The target is a TIGR03643 family protein from Pseudomonadota: MNESSAAISELIEMAWQDRITFDDIQRLTGYSESEVIRLMRAQLKPSSYRLWRKRVTGRVTKHKKKCGVAHE

The starting antibody Fv, numbered sequentially along each chain, is: VH: QVQLVQSGAEVKKPGASVKVSCKASGYTLTFLLMHWVRQAPGQGLEWIGYISAVDGNTYYNQKFKNRVTMTRDTSTSTAYMELSRLRSEDTAVYYCARPGVRPGERVTYSIIWGQGTTLTVSS VL: DIQMTQSPSSLSASVGDRVTITCKASQSLIYNGINYLNWYQQKPGKAPKLLIYAASTLASGVPSRFSGSGSGTDFTLTISPVQAEDFATYYCQQRLDMPLTFGAGTKLELK

A model of the two together, with the target as the first chain:
């Protein structure tokens, strides 16, 4: 598959939104979390990438499935 | 919630240019990705091109490559499509459209379309 | 370029009928298990409306009488049962690769 610039731009917009989880992105586009991170790093200016990574690291809304944590 | 509101109808002579605007209403977007599609009377849909959210780079259907320019103004949440050296065959309704996602319990894919801008090119 | 062949160009139906519309792509539309194929409905004087994305997933607010099936190159939109508000033109569209391309459309008319 050719990686279309249109598809990549749509993916970046999805990934930028705090309410859209990596699971959502994978369901909608086929891109895994690691692939999204790689694309964001390659496509954003370094300062924008650092801001994005800071916002998404550990954020519950990016990883919705963590909200119902079971423990020992 | 987000609406795309396009500029009004245009009547142009062959050889002129037209610039259609498409404003995202409801909130300001940091990344303004936009597709443009047209439909001649009684005919199907034809993709014109697209402006990327990432870098503002443009990708045009080869049919329009030397006659179309797509731009954006992120401060006003407005995208523009300019078509030059107009011909009678350019008579059509021009739509802006942006794909996105719909928030909620389960996020879904969506496409928001503008209302269309009618262009008539006649002598 | 990916060519989209849509058939039939028009068909007539009565309310309550089951109708099918087909769409064939000149190459596979699959990437990472996702078919990059949309279906749209368009009524006269209005912008197209997304019905189905990823070949088979209904868009928000679309009634379950619409369904999409198929994978790879061959796709089908089914409307069952047809309602009065379903008389319109239907388009398939690939969004895998640029230029994005549409089928020629299928006009569904009241018999």

All structures here are predicted, and effects on binding are computed from them rather than measured.

The first candidate, heavy-chain R98K with light-chain Y31D, is predicted to bind much more weakly than the starting design. Heavy-chain Arg98 forms a salt bridge with target Glu13, while light-chain Tyr31 rests against target Met1 and Tyr31. Lysine keeps the charge with less reach, and aspartate gives up the aromatic surface. Either could matter, but the candidate has no reliable modelled pose.

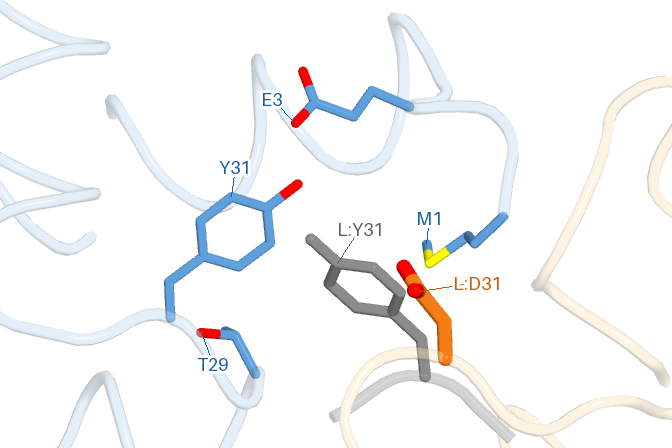
Light-chain Y31D overlaid on the earlier pose, with the old side chain gray, the new one orange, and target Met1, Glu3, Thr29 and Tyr31 blue. Each close-up shows one of several predicted models, with close polar atoms joined by dashes; some don't hold up in repeat predictions, and the text doesn't count them.

Heavy-chain S52N gives a predicted loss. The serine hydrogen-bonds to target Ser9. Asparagine is also polar, but its larger amide may fit the site poorly; the new contacts are too uncertain to tell.

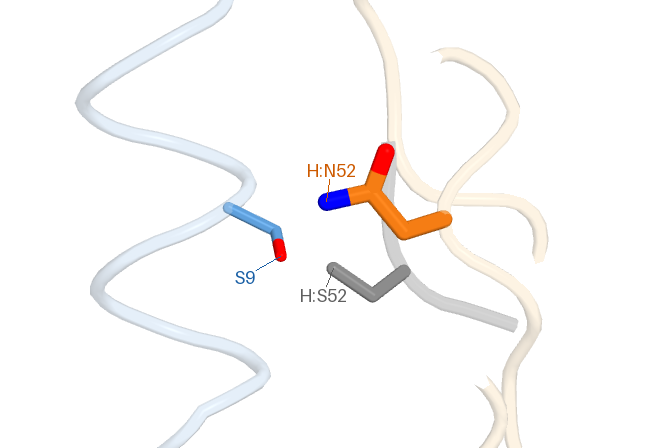
Heavy-chain S52N overlaid on the earlier pose, beside target Ser9.

With heavy-chain V107L, predicted affinity falls. The valine, in CDR-H3, lies against target Ile20 and Asp24 and makes a backbone hydrogen bond to Arg27. Leucine is longer and branches farther from the backbone, which may disturb that fit, although its placement is unreliable.

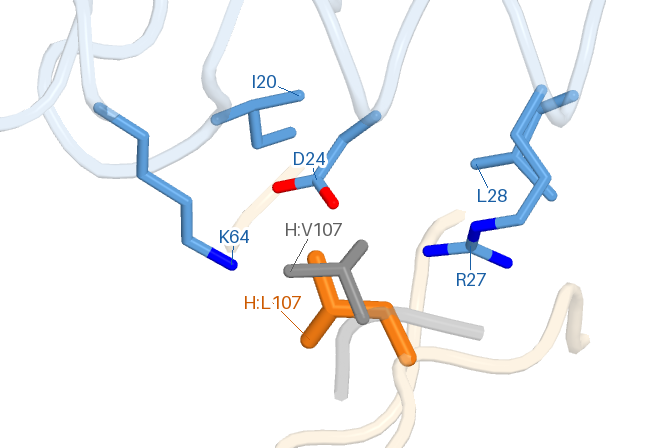
Heavy-chain V107L among target Ile20, Asp24, Arg27, Leu28 and Lys64.

Heavy-chain P99I/Y109G is expected to be a far weaker binder. The proline meets target Glu10, and the tyrosine grazes Glu10, Met14 and Leu28. No dependable pose emerges for the candidate. Removing a proline while adding a glycine plausibly loosens CDR-H3.

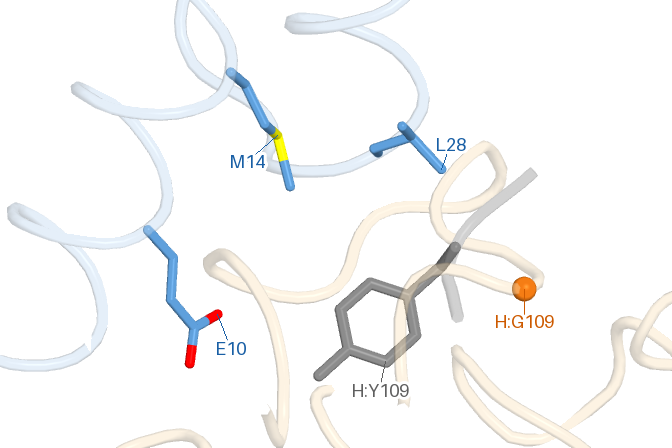
Heavy-chain Y109G overlaid on the earlier pose, near target Glu10, Met14 and Leu28.

Heavy-chain F31G/V107I with light-chain D97Y brings a predicted gain and becomes the current lead. Heavy-chain position 31 trades packing on target Trp16 for a backbone hydrogen bond to Gln17. The isoleucine contacts target Asp24 and Leu28, without valine's bond to Arg27, and the new tyrosine brushes target Ser4 and Ala6, where aspartate had no steady partner.

The pose also shifts. Heavy-chain Thr30 reaches target Gln17 and Ile20, heavy-chain Leu32 reaches target Glu10, and heavy-chain Arg106 leaves the like-charged target Arg27. This reseating may underlie the gain, which cannot be assigned to any one mutation.

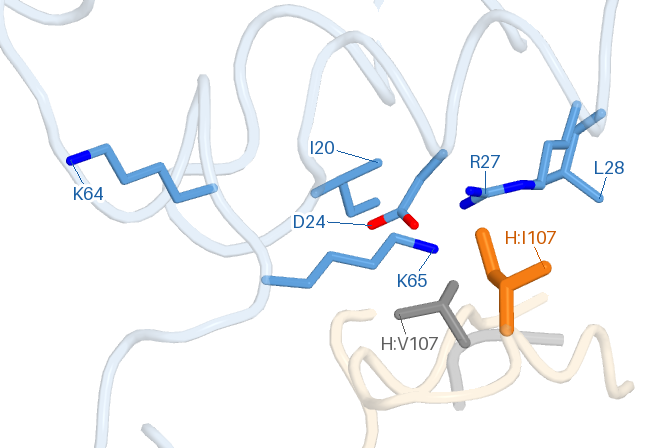
Heavy-chain V107I with target Ile20, Asp24, Arg27 and Leu28.

Heavy-chain L32I is predicted to bind more weakly than the current lead. Leucine spreads across target Glu10, Glu13 and Met14, whereas isoleucine offers only a backbone hydrogen bond to Glu13. Heavy-chain Thr30 also loses its packing. Since the side chains are isomers, shape appears to matter on this helix face.

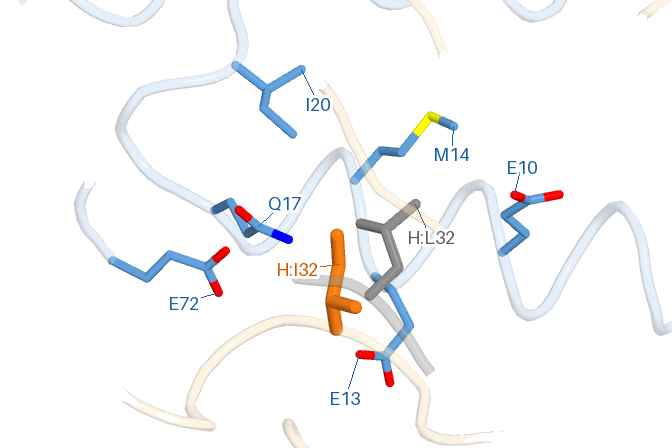
Heavy-chain L32I facing target Glu10, Glu13, Met14 and Gln17.

Heavy-chain G31N/L32G produces a predicted loss. Asparagine leans on target Gln17 in place of glycine's backbone bond, and position 32 exchanges its broad packing for a backbone bond to target Glu13. The resemblance to L32I suggests that the leucine is missed, though the asparagine may contribute.

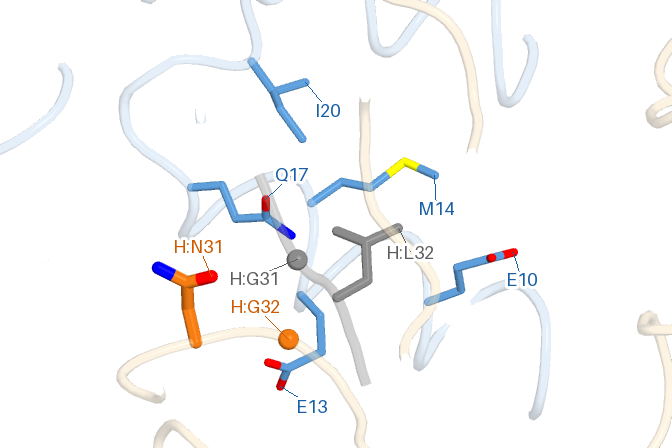
Heavy-chain G31N/L32G with target Glu10, Glu13, Met14, Gln17 and Ile20.

With heavy-chain V54I/P99R, predicted affinity rises, and both mutations pass into the current lead. Isoleucine retains valine's contact with target Trp16 but not those with Glu13. Where proline only skimmed target Glu10, arginine forms salt bridges with Glu10 and Glu13. The pose shifts, bringing heavy-chain Leu32 onto target Gln17 and drawing heavy-chain Thr30 away. The charge pairing looks favorable, but its effect cannot be separated from that of the larger residue at 54.

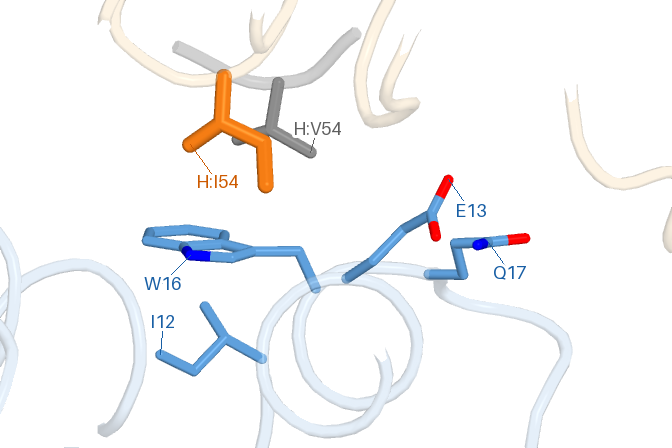
Heavy-chain V54I beside target Ile12, Glu13, Trp16 and Gln17.

Combining heavy-chain L32R with light-chain L96I gives a large predicted loss. Arginine keeps leucine's contact with target Glu13 but loses Gln17, and gains no salt bridge. Light-chain position 96 retains its backbone bonds to target Ala6 and Ala7. These modest changes do not explain the size of the effect.

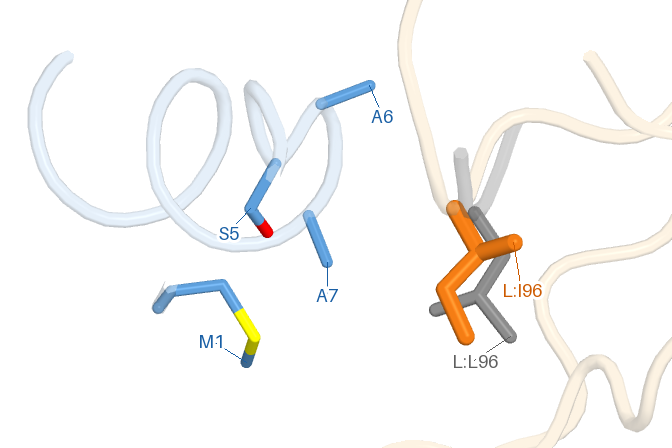
Light-chain L96I near target Met1, Ser5, Ala6 and Ala7.

Heavy-chain R99V with light-chain L96V/M98Y leaves predicted affinity essentially unchanged, so the current lead stays. Heavy-chain Val99 lacks arginine's salt bridges, while light-chain Val96 preserves the backbone bonds. Light-chain Tyr98 extends methionine's packing from target Ala6 to Ser4, Ser5 and Ser9, and hydrogen-bonds to Ser9 as heavy-chain Tyr50 ceases to. The changes may cancel, or each may matter little.

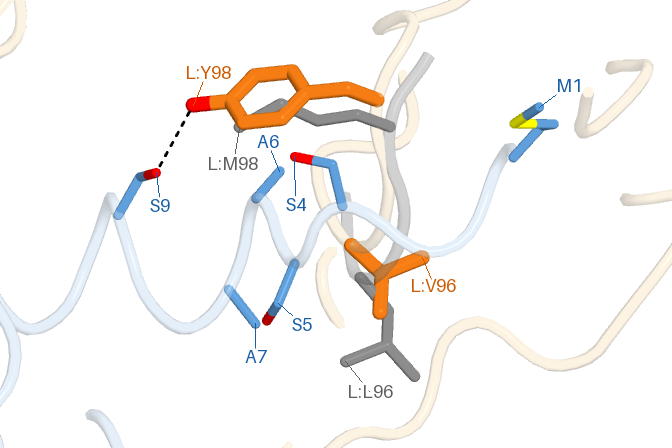
Light-chain L96V/M98Y along target Ser4, Ser5, Ala6, Ala7 and Ser9.

Light-chain Y36F is expected to be a much weaker binder. The tyrosine touches target Ala7 in the current lead, and in the starting design it hydrogen-bonds to the backbone of target Thr29. Phenylalanine lacks only the hydroxyl, so that group seems important, but there is no trustworthy pose to show why.

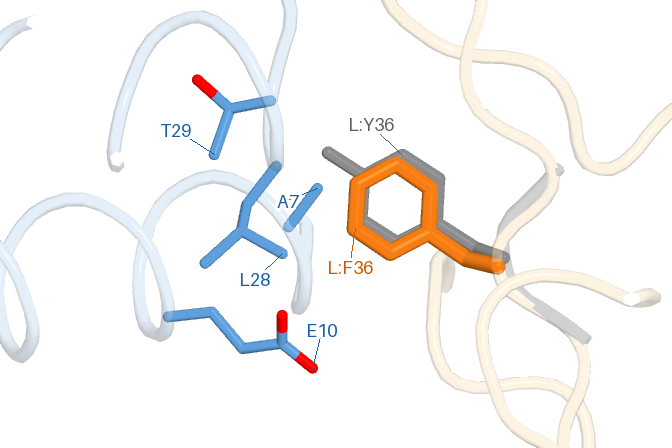
Light-chain Y36F overlaid on the earlier pose, with target Ala7, Glu10, Leu28 and Thr29.

The candidate carrying heavy-chain I107V and light-chain Y31L is predicted to bind more tightly and becomes the current lead. Valine keeps the packing on target Ile20 and Asp24 and adds a backbone bond to Arg27. Leucine stays against target Tyr31 but gives up a hydrogen bond to it, along with contacts to Ala7 and Ile8. Heavy-chain Gly31 regains its bond to target Gln17. Together, the smaller side chains may let the loops settle better.

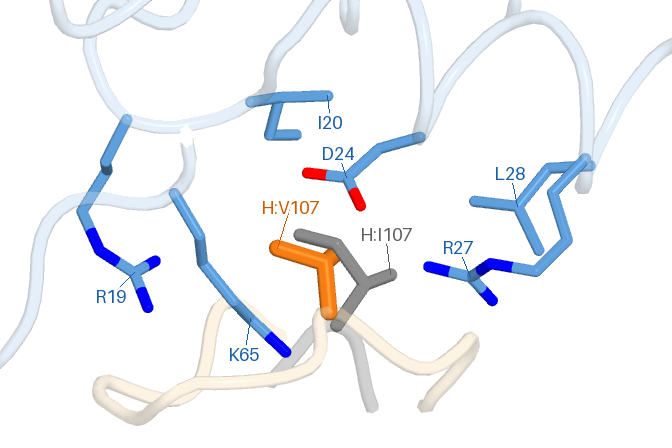
Heavy-chain I107V among target Arg19, Ile20, Asp24, Arg27 and Leu28.

For heavy-chain Y59L/V107I with light-chain I34Q, predicted affinity falls sharply. Neither residue at heavy-chain 59 holds a steady contact, and the isoleucine at 107 loses target Ile20. Glutamine still lies on target Leu28 and Thr29, but puts a polar amide where hydrocarbon was. That mismatch may contribute, as may the hydrogen bonds lost by heavy-chain Gly31 and Tyr50.

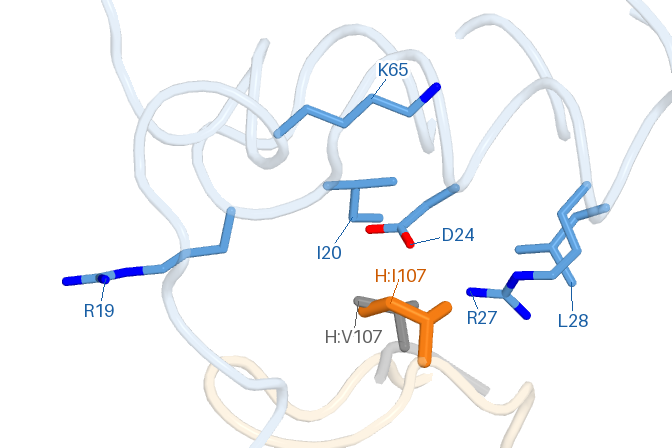
Heavy-chain V107I with target Arg19, Ile20, Asp24, Arg27 and Leu28.

Light-chain R95Y brings a large predicted loss. Arginine forms a salt bridge with target Glu10, whereas tyrosine merely grazes Ala6 and Ala7. Because this mutation comes alone, it strongly suggests that the charge pair anchors the interface and that a neutral ring cannot replace it.

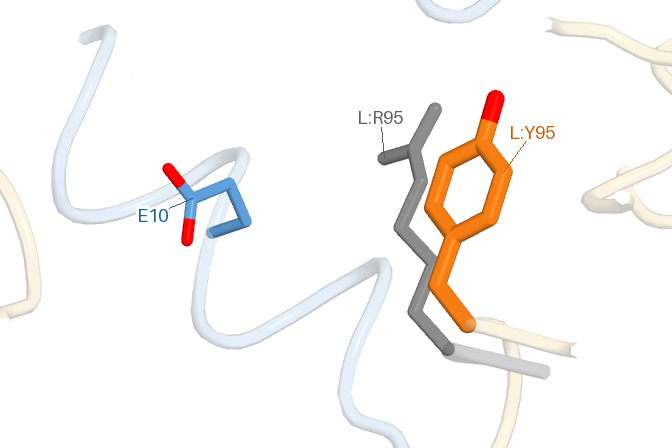
Light-chain R95Y beside target Glu10.

Heavy-chain V107L with light-chain L31Y is predicted to bind far more weakly. Leucine keeps valine's partners, and tyrosine adds packing on target Ser4 and Ala7 and a hydrogen bond to target Tyr31. Heavy-chain Gly31 loses its bond to target Gln17, but the contacts otherwise offer little explanation. Both mutations add bulk, so crowding is a possibility.

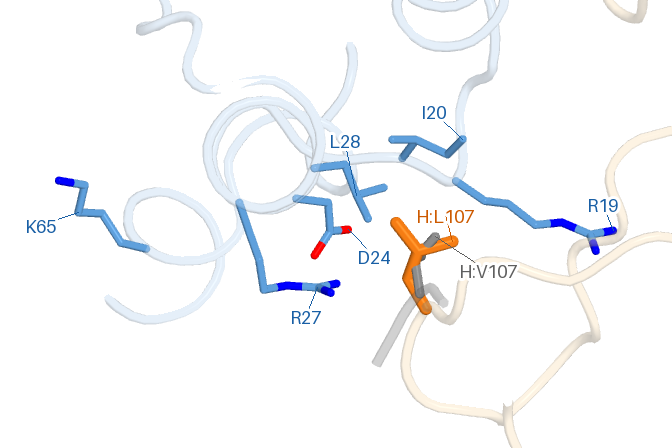
Heavy-chain V107L near target Arg19, Ile20, Asp24, Arg27 and Leu28.

Heavy-chain R99P yields a predicted gain and is carried forward. In the lead it replaces, the arginine rests on target Met14 without its earlier salt bridges. Proline makes only slight contact with target Glu10, yet heavy-chain Thr30 returns to target Gln17 and Ile20, heavy-chain Leu32 returns to target Glu10, and heavy-chain Arg106 moves away from target Arg27. Proline probably acts through loop shape. The result also hints that V54I supplied the earlier predicted gain, though it is never tested alone.

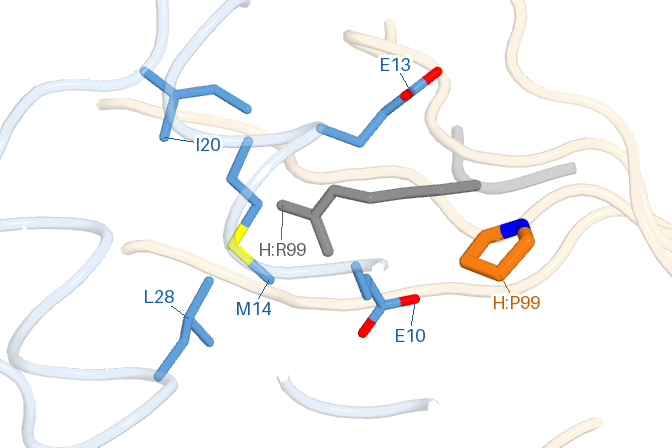
Heavy-chain R99P with target Glu10, Glu13, Met14, Ile20 and Leu28.

Light-chain R95I/Y97N is expected to be a much weaker binder than the current lead. It removes both the arginine paired with target Glu10 and the ring lying on target Met1, and the complex can no longer be modelled with confidence. The outcome agrees with R95Y, although the asparagine may share responsibility.

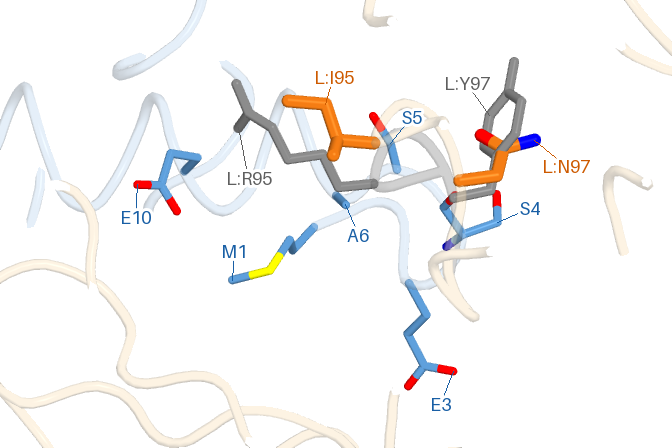
Light-chain R95I/Y97N near target Met1, Glu3, Ser4, Ser5, Ala6 and Glu10.

With light-chain L31W, predicted affinity falls. Leucine fits against target Ile8 and Tyr31; tryptophan keeps Ile8 but hydrogen-bonds to the tyrosine instead of packing on it. Light-chain Ile34 also loses target Leu28. The large ring may displace neighboring contacts that are worth more than its new bond.

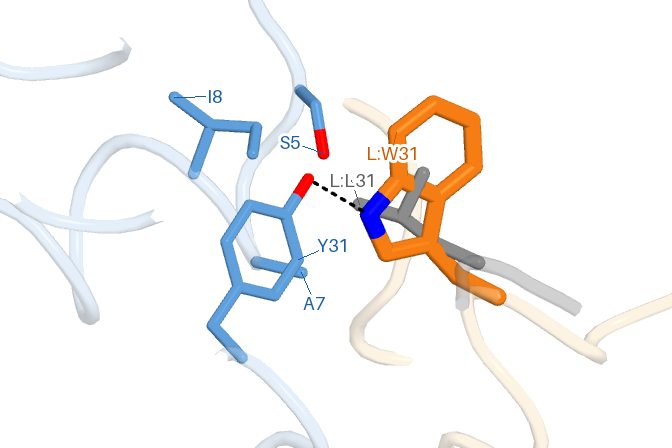
Light-chain L31W beside target Ser5, Ala7, Ile8 and Tyr31.

The best design overall is the candidate produced by heavy-chain R99P: VH: QVQLVQSGAEVKKPGASVKVSCKASGYTLTGLLMHWVRQAPGQGLEWIGYISAIDGNTYYNQKFKNRVTMTRDTSTSTAYMELSRLRSEDTAVYYCARPGVRPGERVTYSIIWGQGTTLTVSS VL: DIQMTQSPSSLSASVGDRVTITCKASQSLILNGINYLNWYQQKPGKAPKLLIYAASTLASGVPSRFSGSGSGTDFTLTISPVQAEDFATYYCQQRLYMPLTFGAGTKLELK

It differs from the start by heavy-chain F31G/V54I and light-chain Y31L/D97Y, with heavy-chain Pro99 and Val107 back in place. It is predicted to bind far more tightly than the starting design, and its interface is modelled with confidence.

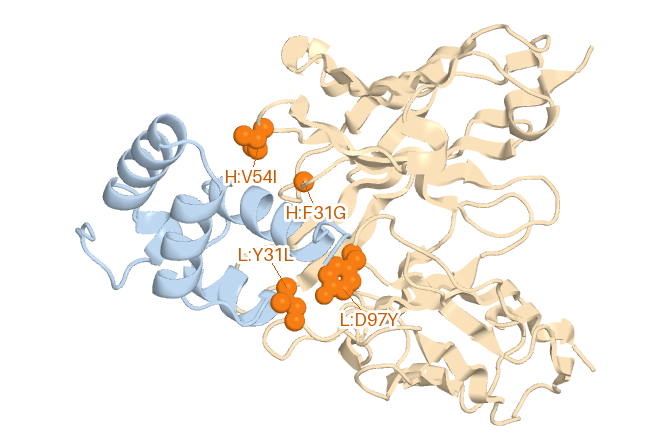
The final complex, with the target pale blue, the binder pale orange and side chains that differ from the start as orange spheres.

The predictions favor a binder that meets the target's acidic helix face with both charge and close packing. Light-chain Arg95 supplies the salt bridge to target Glu10, and heavy-chain Tyr109 adds a hydrogen bond. Heavy-chain Leu32 and Leu33 cover target Glu10 and Glu13, the small hydroxyl side chain of heavy-chain Ser52 bonds to target Glu13, and heavy-chain Ile54 reaches target Trp16. Heavy-chain Gly31 and Pro99 appear to serve through backbone geometry.

Around this center, the models favor aliphatic side chains of moderate size: heavy-chain Val107 and light-chain Ile34 beside target Leu28, and light-chain Leu31 against target Ile8 and Tyr31. Light-chain position 36 does better with tyrosine than with phenylalanine. Light-chain positions 96 and 98 hold the target's N-terminal segment through backbone hydrogen bonds that persist with the side chains tried.

The changes to avoid, on these predictions, are removing the charge of light-chain Arg95 or the hydroxyl of light-chain Tyr36, replacing heavy-chain Leu32, and introducing asparagine at heavy-chain 52, leucine at heavy-chain 107 or a bulky aromatic at light-chain 31. An added hydrogen bond or salt bridge is best judged alongside what happens to the packing around it.